Student: What surface of the target does this nanobody cover? Here are the sequences.

The target, an ABM domain-containing protein from Pseudomonadota: MIFEIAHIQIKPATHAAFEAAVTQAVPLFQRARGCESMRLERSIENGDAYRLVVGWTTLEDHTVHFRGSDDFQAWRALVGEFFAAPPQVEHMNTVVTGF

The starting nanobody: QVQLVESGGALVQPGGSLRLSCAASGFTSRIHVMRWYRQAPGKEREWVAAILVIGGITTYEDSVKGRFTISRDDARNTVYLQMNSLKPEDTAVYYCAAASVTNPDSTSFSGFEIHWGQGTQVTVSS

This is the structural model for those sequences.
């Protein structure tokens, strides 16, 4: 399992609508091939900054299968209007689990 | 030529009901999401309800949950907002919005369009 980390900045005064849109998108991720977990985190230090953290069985499950799906287009349409800037996306392996 | 036309706004008494409609026409791309927003005098426009076209998944702003219902008629390309138990604080211009992806081969979040209606006035007053 690898983690997609999407760093998101949103437009002012769109928090409730953005969070609702992400909630509405949960089934798109639940049915996606190889998607194992999904959560949205809001920065404590900067209330307009979020992280979307998604667990994928393989990198290609995200970068090929999900991104090539009609559900990804639905995801873009759900959340795209809220972004103040293009999200910064990276993929991570867990190399230490402390507990 | 893309158009969203809202209708059904009216003056109603507290506790009353209204049904708003938003008819979409002229879209060449698939609509993925339809939303209702509202703007009260002197306030910022706020989200009210949204429907994800695939699967009919709905969400609501907390203050309208249980009172408002968003629905869609695929055959007529129309979204509705059923508003029950109306309160004076529901007074606003209600806007319909539709989001569609114009370039399905792109992974960019700039390859979508949002189209807005002109709004319909809802007034809740004695």
């Amino acid at each position: 399992m690898i983690f997609e980390i999407a760093h998101i900045q949103i437009k002012p005064a769109t928090h409730a609508a953005f969070e609702a849109a992400v909630t509405q998108a949960v089934p798109l991720f639940q049915r996606a091939r190889g998607c194992e977990s999904m959560r949205l985190e809001r920065s404590i230090e900067n209330g307009d900054a979020y992280r979307l953290v998604v667990g994928w069985t393989t990198l290609e499950d995200h970068t090929v299968h999900f991104r090539g799906s009609d559900d990804f287009q639905a995801w873009r349409a759900l959340v795209g209007e809220f972004f103040a800037a293009p999200p910064q996306v990276e993929h991570m392996n867990t190399v230490v689990t402390g507990f | 030529q893309v158009q969203l036309v809202e209708s059904g706004g009216a003056l109603v008494q507290p506790g009353g009901s209204l049904r708003l409609s938003c008819a979409a026409s002229g879209f060449t791309s698939r609509i993925h999401v339809m939303r209702w927003y509202r703007q009260a005098p002197g306030k910022e426009r706020e989200w009210v309800a949204a429907i994800l076209v695939i699967g009919g998944i709905t969400t609501y702003e907390d203050s309208v949950k249980g009172r408002f219902t968003i629905s869609r008629d695929d055959a007529r390309n129309t979204v509705y907002l059923q508003m029950n138990s109306l309160k004076p604080e529901d007074t606003a211009v209600y806007y319909c919005a539709a989001a569609s992806v114009t370039n399905p081969d792109s992974t960019s979040f700039s390859g979508f369009e949002i189209h807005w209606g002109q709004g319909t006035q809802v007034t809740v007053s004695s």

Tutor: A mostly helical face. The nanobody's CDR1 and CDR3 loops lie along target Arg67 to Pro87, while CDR2 and framework Trp47 cover target Ala17 to Leu28. Every structure and binding effect we discuss is computed, not measured. Each mutant is compared with the baseline, the best design so far.

Student: Does binding get worse or better with H32G?

Tutor: Much worse, most likely. His32 in CDR1 rests against target Gln73, Ala74 and Ala77. Glycine has no side chain to cover that patch, which may be why no reliable pose emerges.

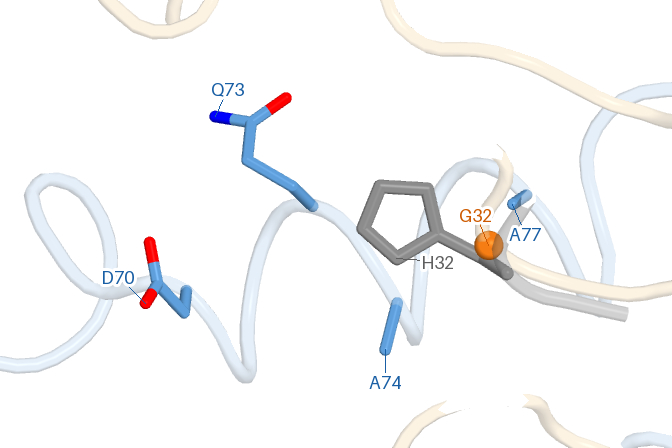
H32G near target Gln73, Ala74 and Ala77, with the old side chain gray, the new residue orange and target residues blue. Dashes in these pictures mark polar contacts in a single prediction; a bond that most other predictions lack is treated as absent in the text.

Student: In which direction does R30N+V33F push binding?

Tutor: Sharply downward, in the prediction, leaving the pose uncertain. Arg30 forms a salt bridge with target Asp70, and Val33 touches target Ala77 and Leu78. Losing the charge or adding the ring could each be responsible.

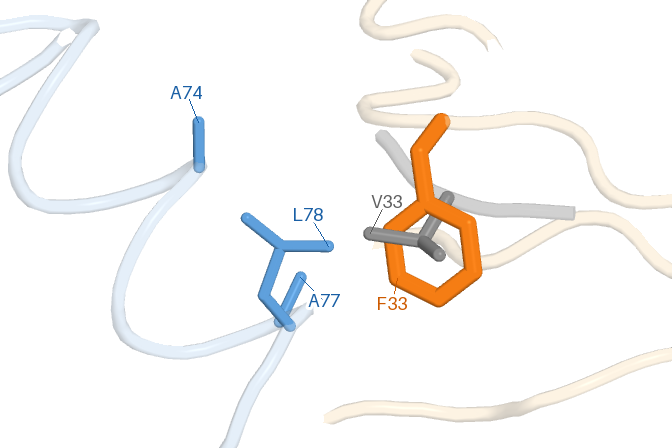
V33F beside target Ala74, Ala77 and Leu78.

Student: Does H32N+F109W improve or worsen binding?

Tutor: Neither; it is predicted to be neutral. Asn32 keeps only target Ala77 of histidine's partners. In CDR3, Trp109 retains target Trp75, Arg76, Phe83 and Pro87 and adds Phe72, Val79 and Gly80. A loss and a gain may cancel, and the baseline stands.

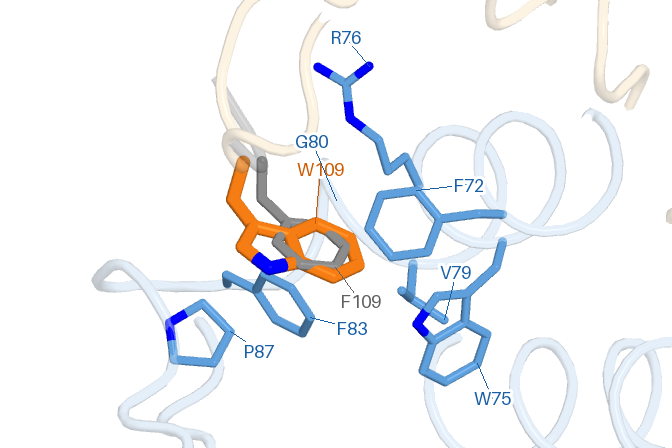
F109W among target Phe72, Trp75, Arg76, Phe83 and Pro87.

Student: Is binding worse or better with I51D?

Tutor: Most likely neither. Ile51 in CDR2 only grazes target Gln24, and aspartate finds no lasting partner. Hydrogen bonds to target Leu78 and Glu81 disappear elsewhere, perhaps offset by new packing against target Gln24 and Arg31.

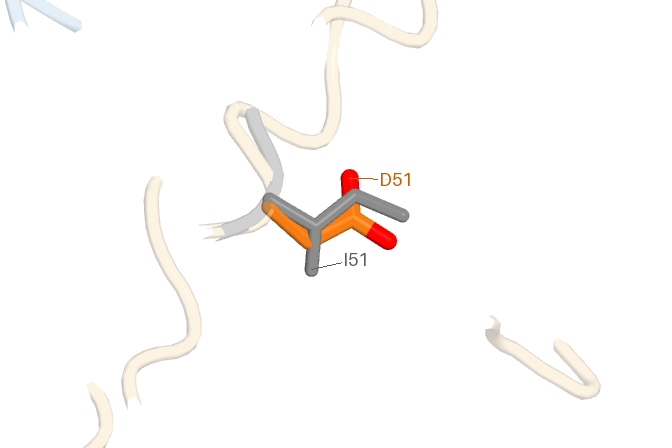
I51D, with the old binder laid onto the new pose.

Student: Which way does S106W push binding?

Tutor: Downward, as modelled. The backbone of Ser106 in CDR3 hydrogen-bonds to target Arg76. Tryptophan trades that bond for packing against target Arg67 and Phe72, apparently a poor exchange for so bulky a residue.

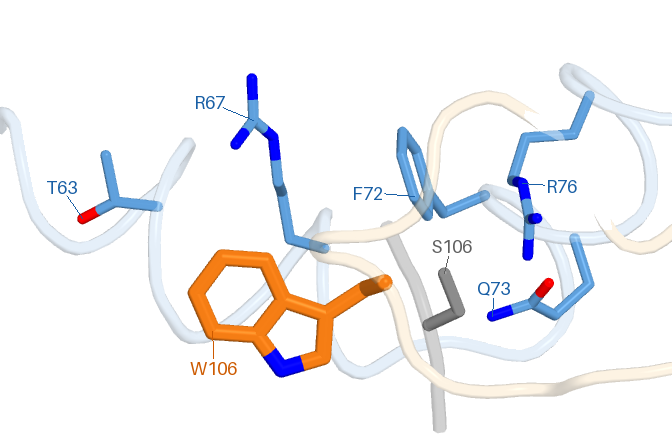
S106W near target Arg67, Phe72 and Arg76.

Student: Can you tell me whether V101D+F112Y improves or worsens binding?

Tutor: It is expected to worsen it greatly, and no dependable complex is predicted. Val101 lies against target Gln73, and Phe112 against target Gly80 and Glu81. Burying a charge at 101 could be costly, but the added hydroxyl at 112 may matter too.

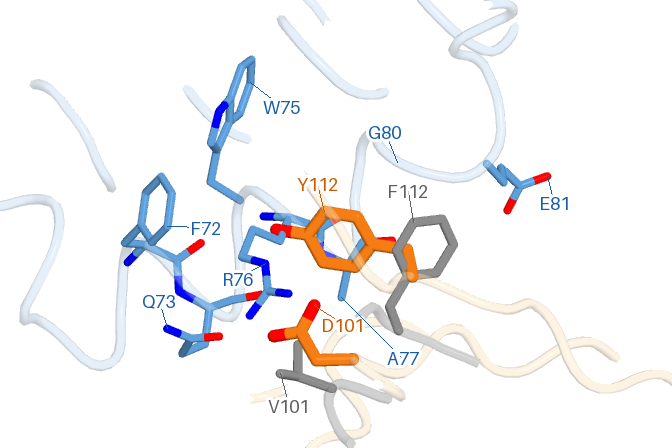
V101D+F112Y laid onto the earlier pose, near target Gln73, Arg76, Gly80 and Glu81.

Student: Does binding get worse or better with V101I+S106P?

Tutor: Better, most likely, and this becomes the baseline. Isoleucine, one carbon larger than valine, extends the contact from target Gln73 to Arg76 and Ala77. Pro106 gives up the backbone bond to target Arg76 for one to Arg67, and leans on target Arg67 and Phe72. Either substitution could supply the gain.

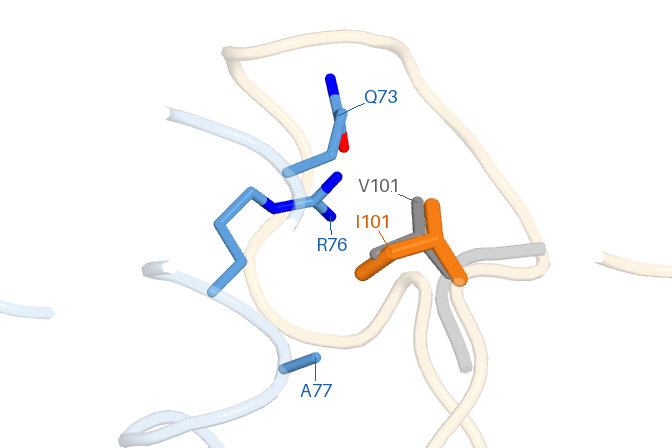
V101I beside target Gln73, Arg76 and Ala77.

Student: In which direction does A99V+P106S push binding?

Tutor: Upward, by prediction. Val99 meets target Ala77 as alanine does, but offers more nonpolar surface. Ser106 exchanges proline's contacts for its original bond to target Arg76, while Phe109 shifts toward target Phe72 and Trp75. The two effects cannot be separated. The baseline is now the start plus A99V+V101I.

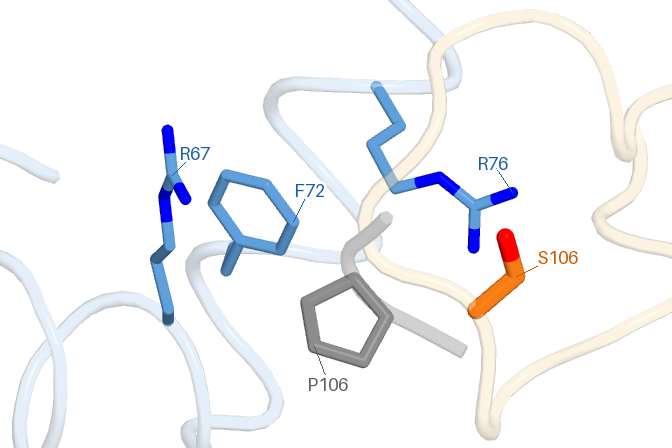
P106S near target Arg67, Phe72 and Arg76.

Student: Does I101F improve or worsen binding?

Tutor: It is predicted to worsen it severely, with no trustworthy pose. Ile101 fits against target Gln73, Arg76 and Ala77. Phenylalanine is also nonpolar, so the likely problem is the size and shape of its ring.

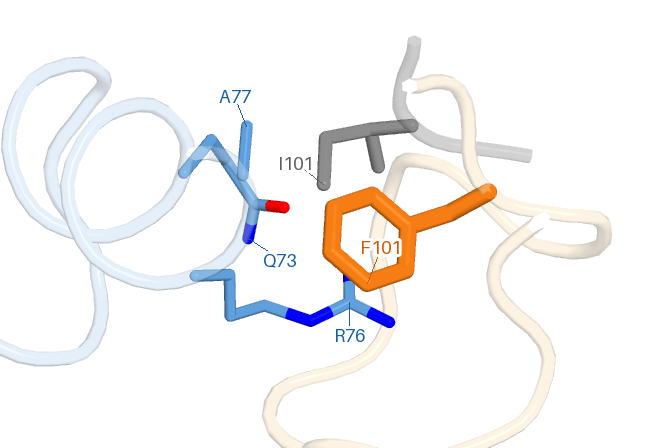
I101F beside target Gln73, Arg76 and Ala77.

Student: Is binding worse or better with R35K+I101N?

Tutor: Far worse, most likely; the nanobody cannot be placed reliably. Arg35 in CDR1 pairs with target Glu81, hydrogen-bonds to the target's Leu78 backbone and touches its Phe82. Lysine keeps the charge but lacks arginine's broad hydrogen-bonding head, while asparagine makes position 101 polar. Both could hurt.

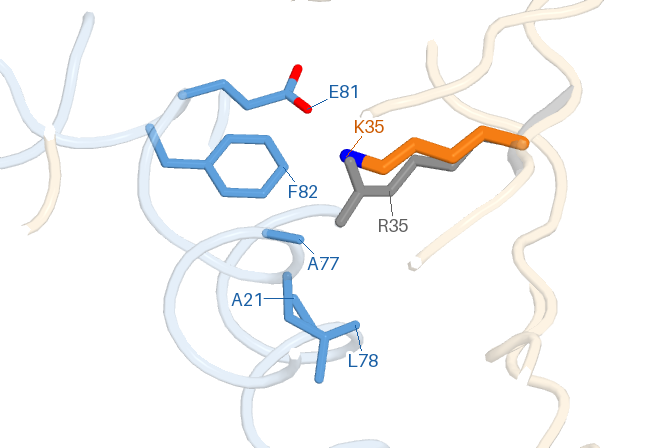
R35K laid onto the earlier pose, near target Leu78, Glu81 and Phe82.

Student: Where does P104H+F112Q push binding?

Tutor: Nowhere; predicted binding stays put, and so does the baseline. His104 touches target Gln73 instead of bonding to it, and the binder's Asp105 supplies a backbone bond there. Gln112 loses the ring's contact with target Glu81 but hydrogen-bonds to the backbone of target Gly80. These look like even trades.

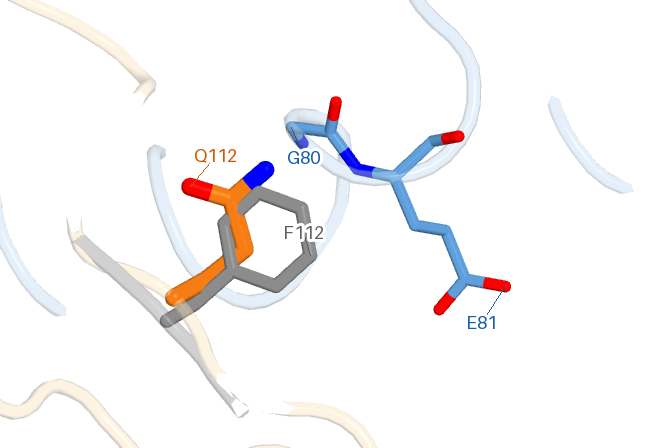
F112Q beside target Gly80 and Glu81.

Student: Does I101Y+S106G improve or worsen binding?

Tutor: It worsens it greatly in the prediction, which yields no convincing pose. Tyrosine puts another ring where isoleucine meets target Gln73, Arg76 and Ala77, echoing I101F. Glycine may also loosen the stretch of loop that bonds to target Arg76.

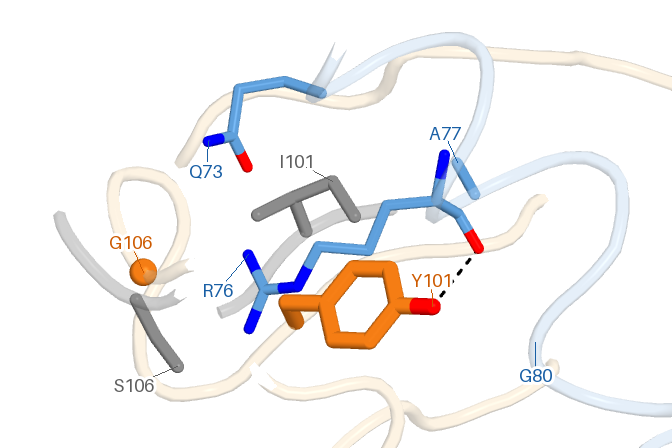
I101Y+S106G near target Gln73, Arg76, Ala77 and Gly80.

Student: Does binding get worse or better with S106L+G111Y?

Tutor: Much worse, most likely. Like tryptophan, Leu106 swaps the bond to target Arg76 for contact with Arg67 and Phe72. Tyr111 lies against target Arg76, which glycine hardly reaches, and Phe109 loses target Phe72 and Trp75. The added bulk seems to reseat CDR3 unfavorably, despite new backbone bonds to target Arg76.

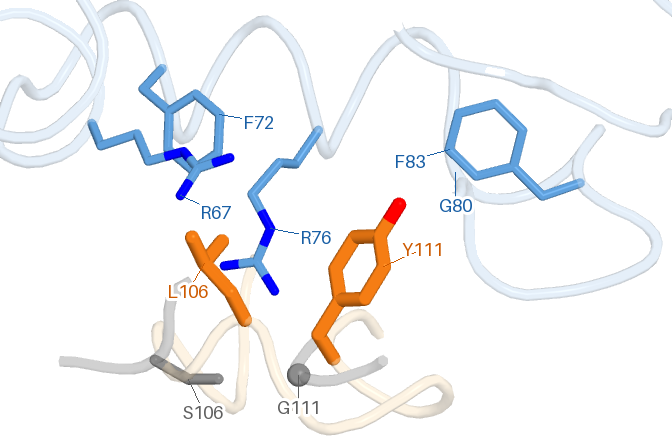
S106L+G111Y near target Arg67, Phe72 and Arg76, with the old binder laid onto the new pose.

Student: In which direction does I54Y push binding?

Tutor: Steeply downward, as computed. Ile54 in CDR2 only brushes target Arg31, Asp71 and Ala74, and tyrosine makes no consistent contact. The contacts do not explain so large a drop.

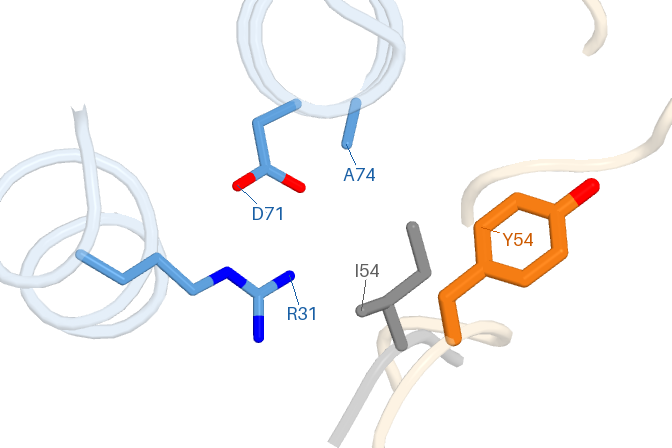
I54Y near target Arg31, Asp71 and Ala74.

Student: Does A50T+P104Q improve or worsen binding?

Tutor: It is expected to worsen it. Thr50 keeps the backbone bond to target Gln24 and adds packing, and Gln104 still bonds to target Gln73. However, Ser106, Thr107 and Phe109 lose target Arg76, Arg67 and Phe72 respectively, which may outweigh the local gains.

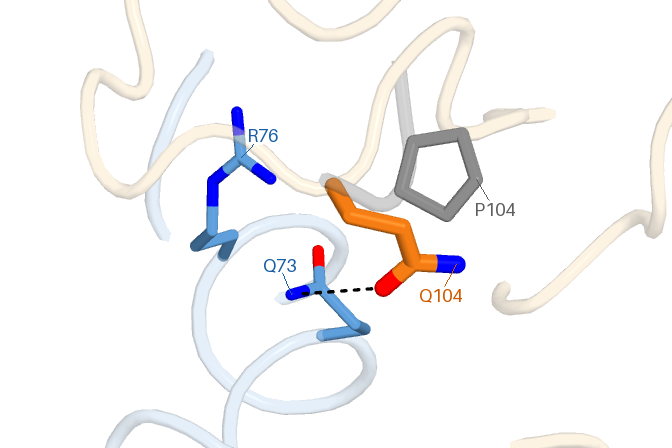
P104Q beside target Gln73 and Arg76.

Student: Is binding worse or better with G111D?

Tutor: Better, most likely. Where Gly111 scarcely meets target Arg76, aspartate forms a salt bridge with it. That arginine is already held by the CDR3 backbone, and a negative partner plausibly secures it further. This substitution earns the credit alone and joins the baseline.

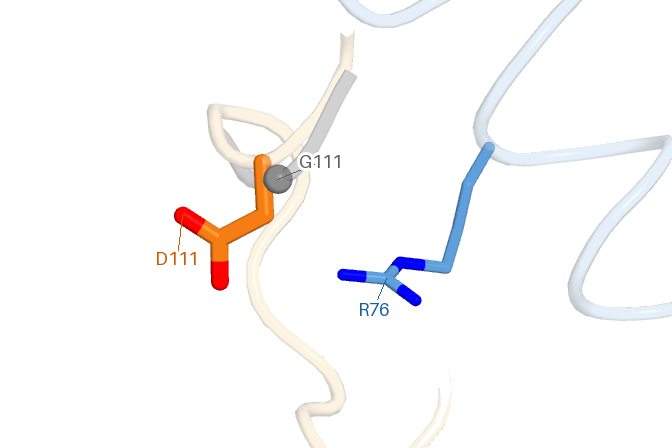
G111D beside target Arg76.

Student: Which way does V33Y+P104V push binding?

Tutor: Strongly downward, by prediction. Tyr33 keeps target Leu78 but loses Ala77, and nearby Arg35 loses its hold on target Leu78 and Phe82. Val104 preserves the backbone bond to target Gln73. Crowding at 33 would fit both this and R30N+V33F, though neither mutant isolates it.

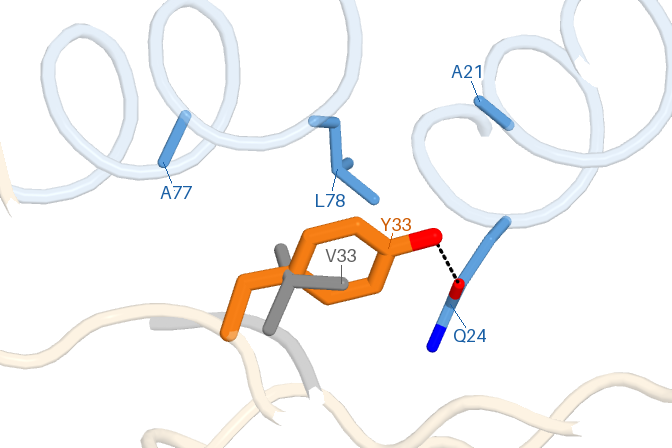
V33Y near target Ala21, Gln24, Ala77 and Leu78.

Student: Does I57H+I101S improve or worsen binding?

Tutor: It is predicted to worsen it greatly. His57 in CDR2 still touches target Pro27 and keeps the backbone bond to target Gln24, but stops packing against that glutamine. Ser101 only skims target Gln73 and Arg76 and misses Ala77. Lost nonpolar packing at either site could account for it.

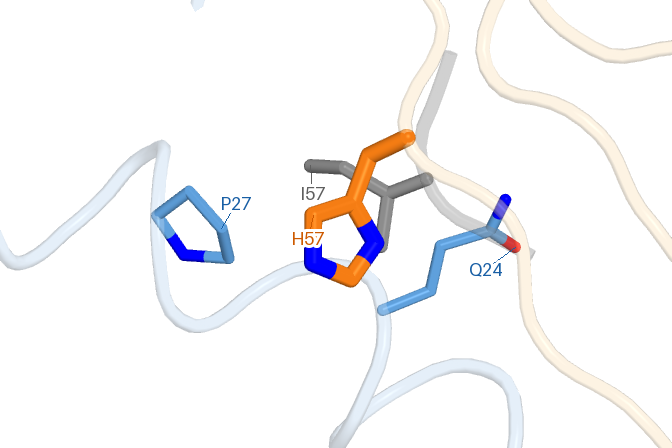
I57H beside target Gln24 and Pro27.

Student: Which design comes out best overall?

Tutor: The one carrying A99V+V101I+G111D, which has a confidently modelled interface and is predicted to bind far better than the start.

Its sequence: QVQLVESGGALVQPGGSLRLSCAASGFTSRIHVMRWYRQAPGKEREWVAAILVIGGITTYEDSVKGRFTISRDDARNTVYLQMNSLKPEDTAVYYCAAVSITNPDSTSFSDFEIHWGQGTQVTVSS

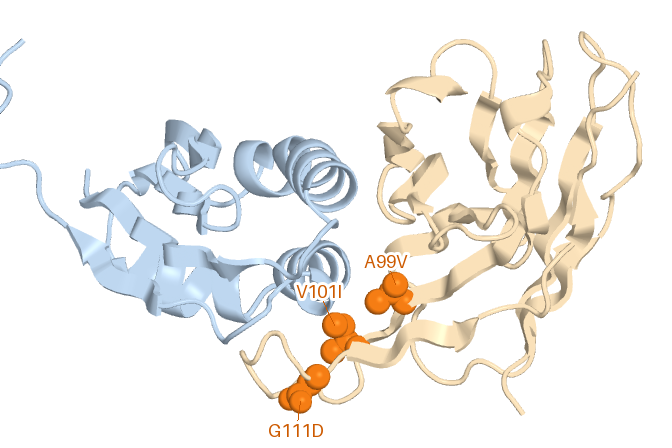
The whole final complex, with the target pale blue, the binder pale orange and the side chains of A99V+V101I+G111D as orange spheres.

Student: So what does this target want from a binder?

Tutor: The predictions favor a close fit to the target helix bearing Gln73, Arg76 and Ala77. In CDR3, that means branched nonpolar Val99 and Ile101, an aromatic residue at 109, and Asp111 pairing with target Arg76 alongside backbone bonds from Asn103, Ser106 and Ser108. They also favor keeping His32 and a compact Val33 against that helix, Arg30 and Arg35 opposite target Asp70 and Glu81, and Ile54 and Ile57 in CDR2.

They disfavor glycine at 32, phenylalanine at 101, tryptophan at 106 and tyrosine at 54. Paired substitutions also caution against polar residues at 101 and rings at 33. Binder positions 51, 104 and 112 appear to tolerate some change, but extra contacts from a larger side chain do not by themselves mean better predicted binding.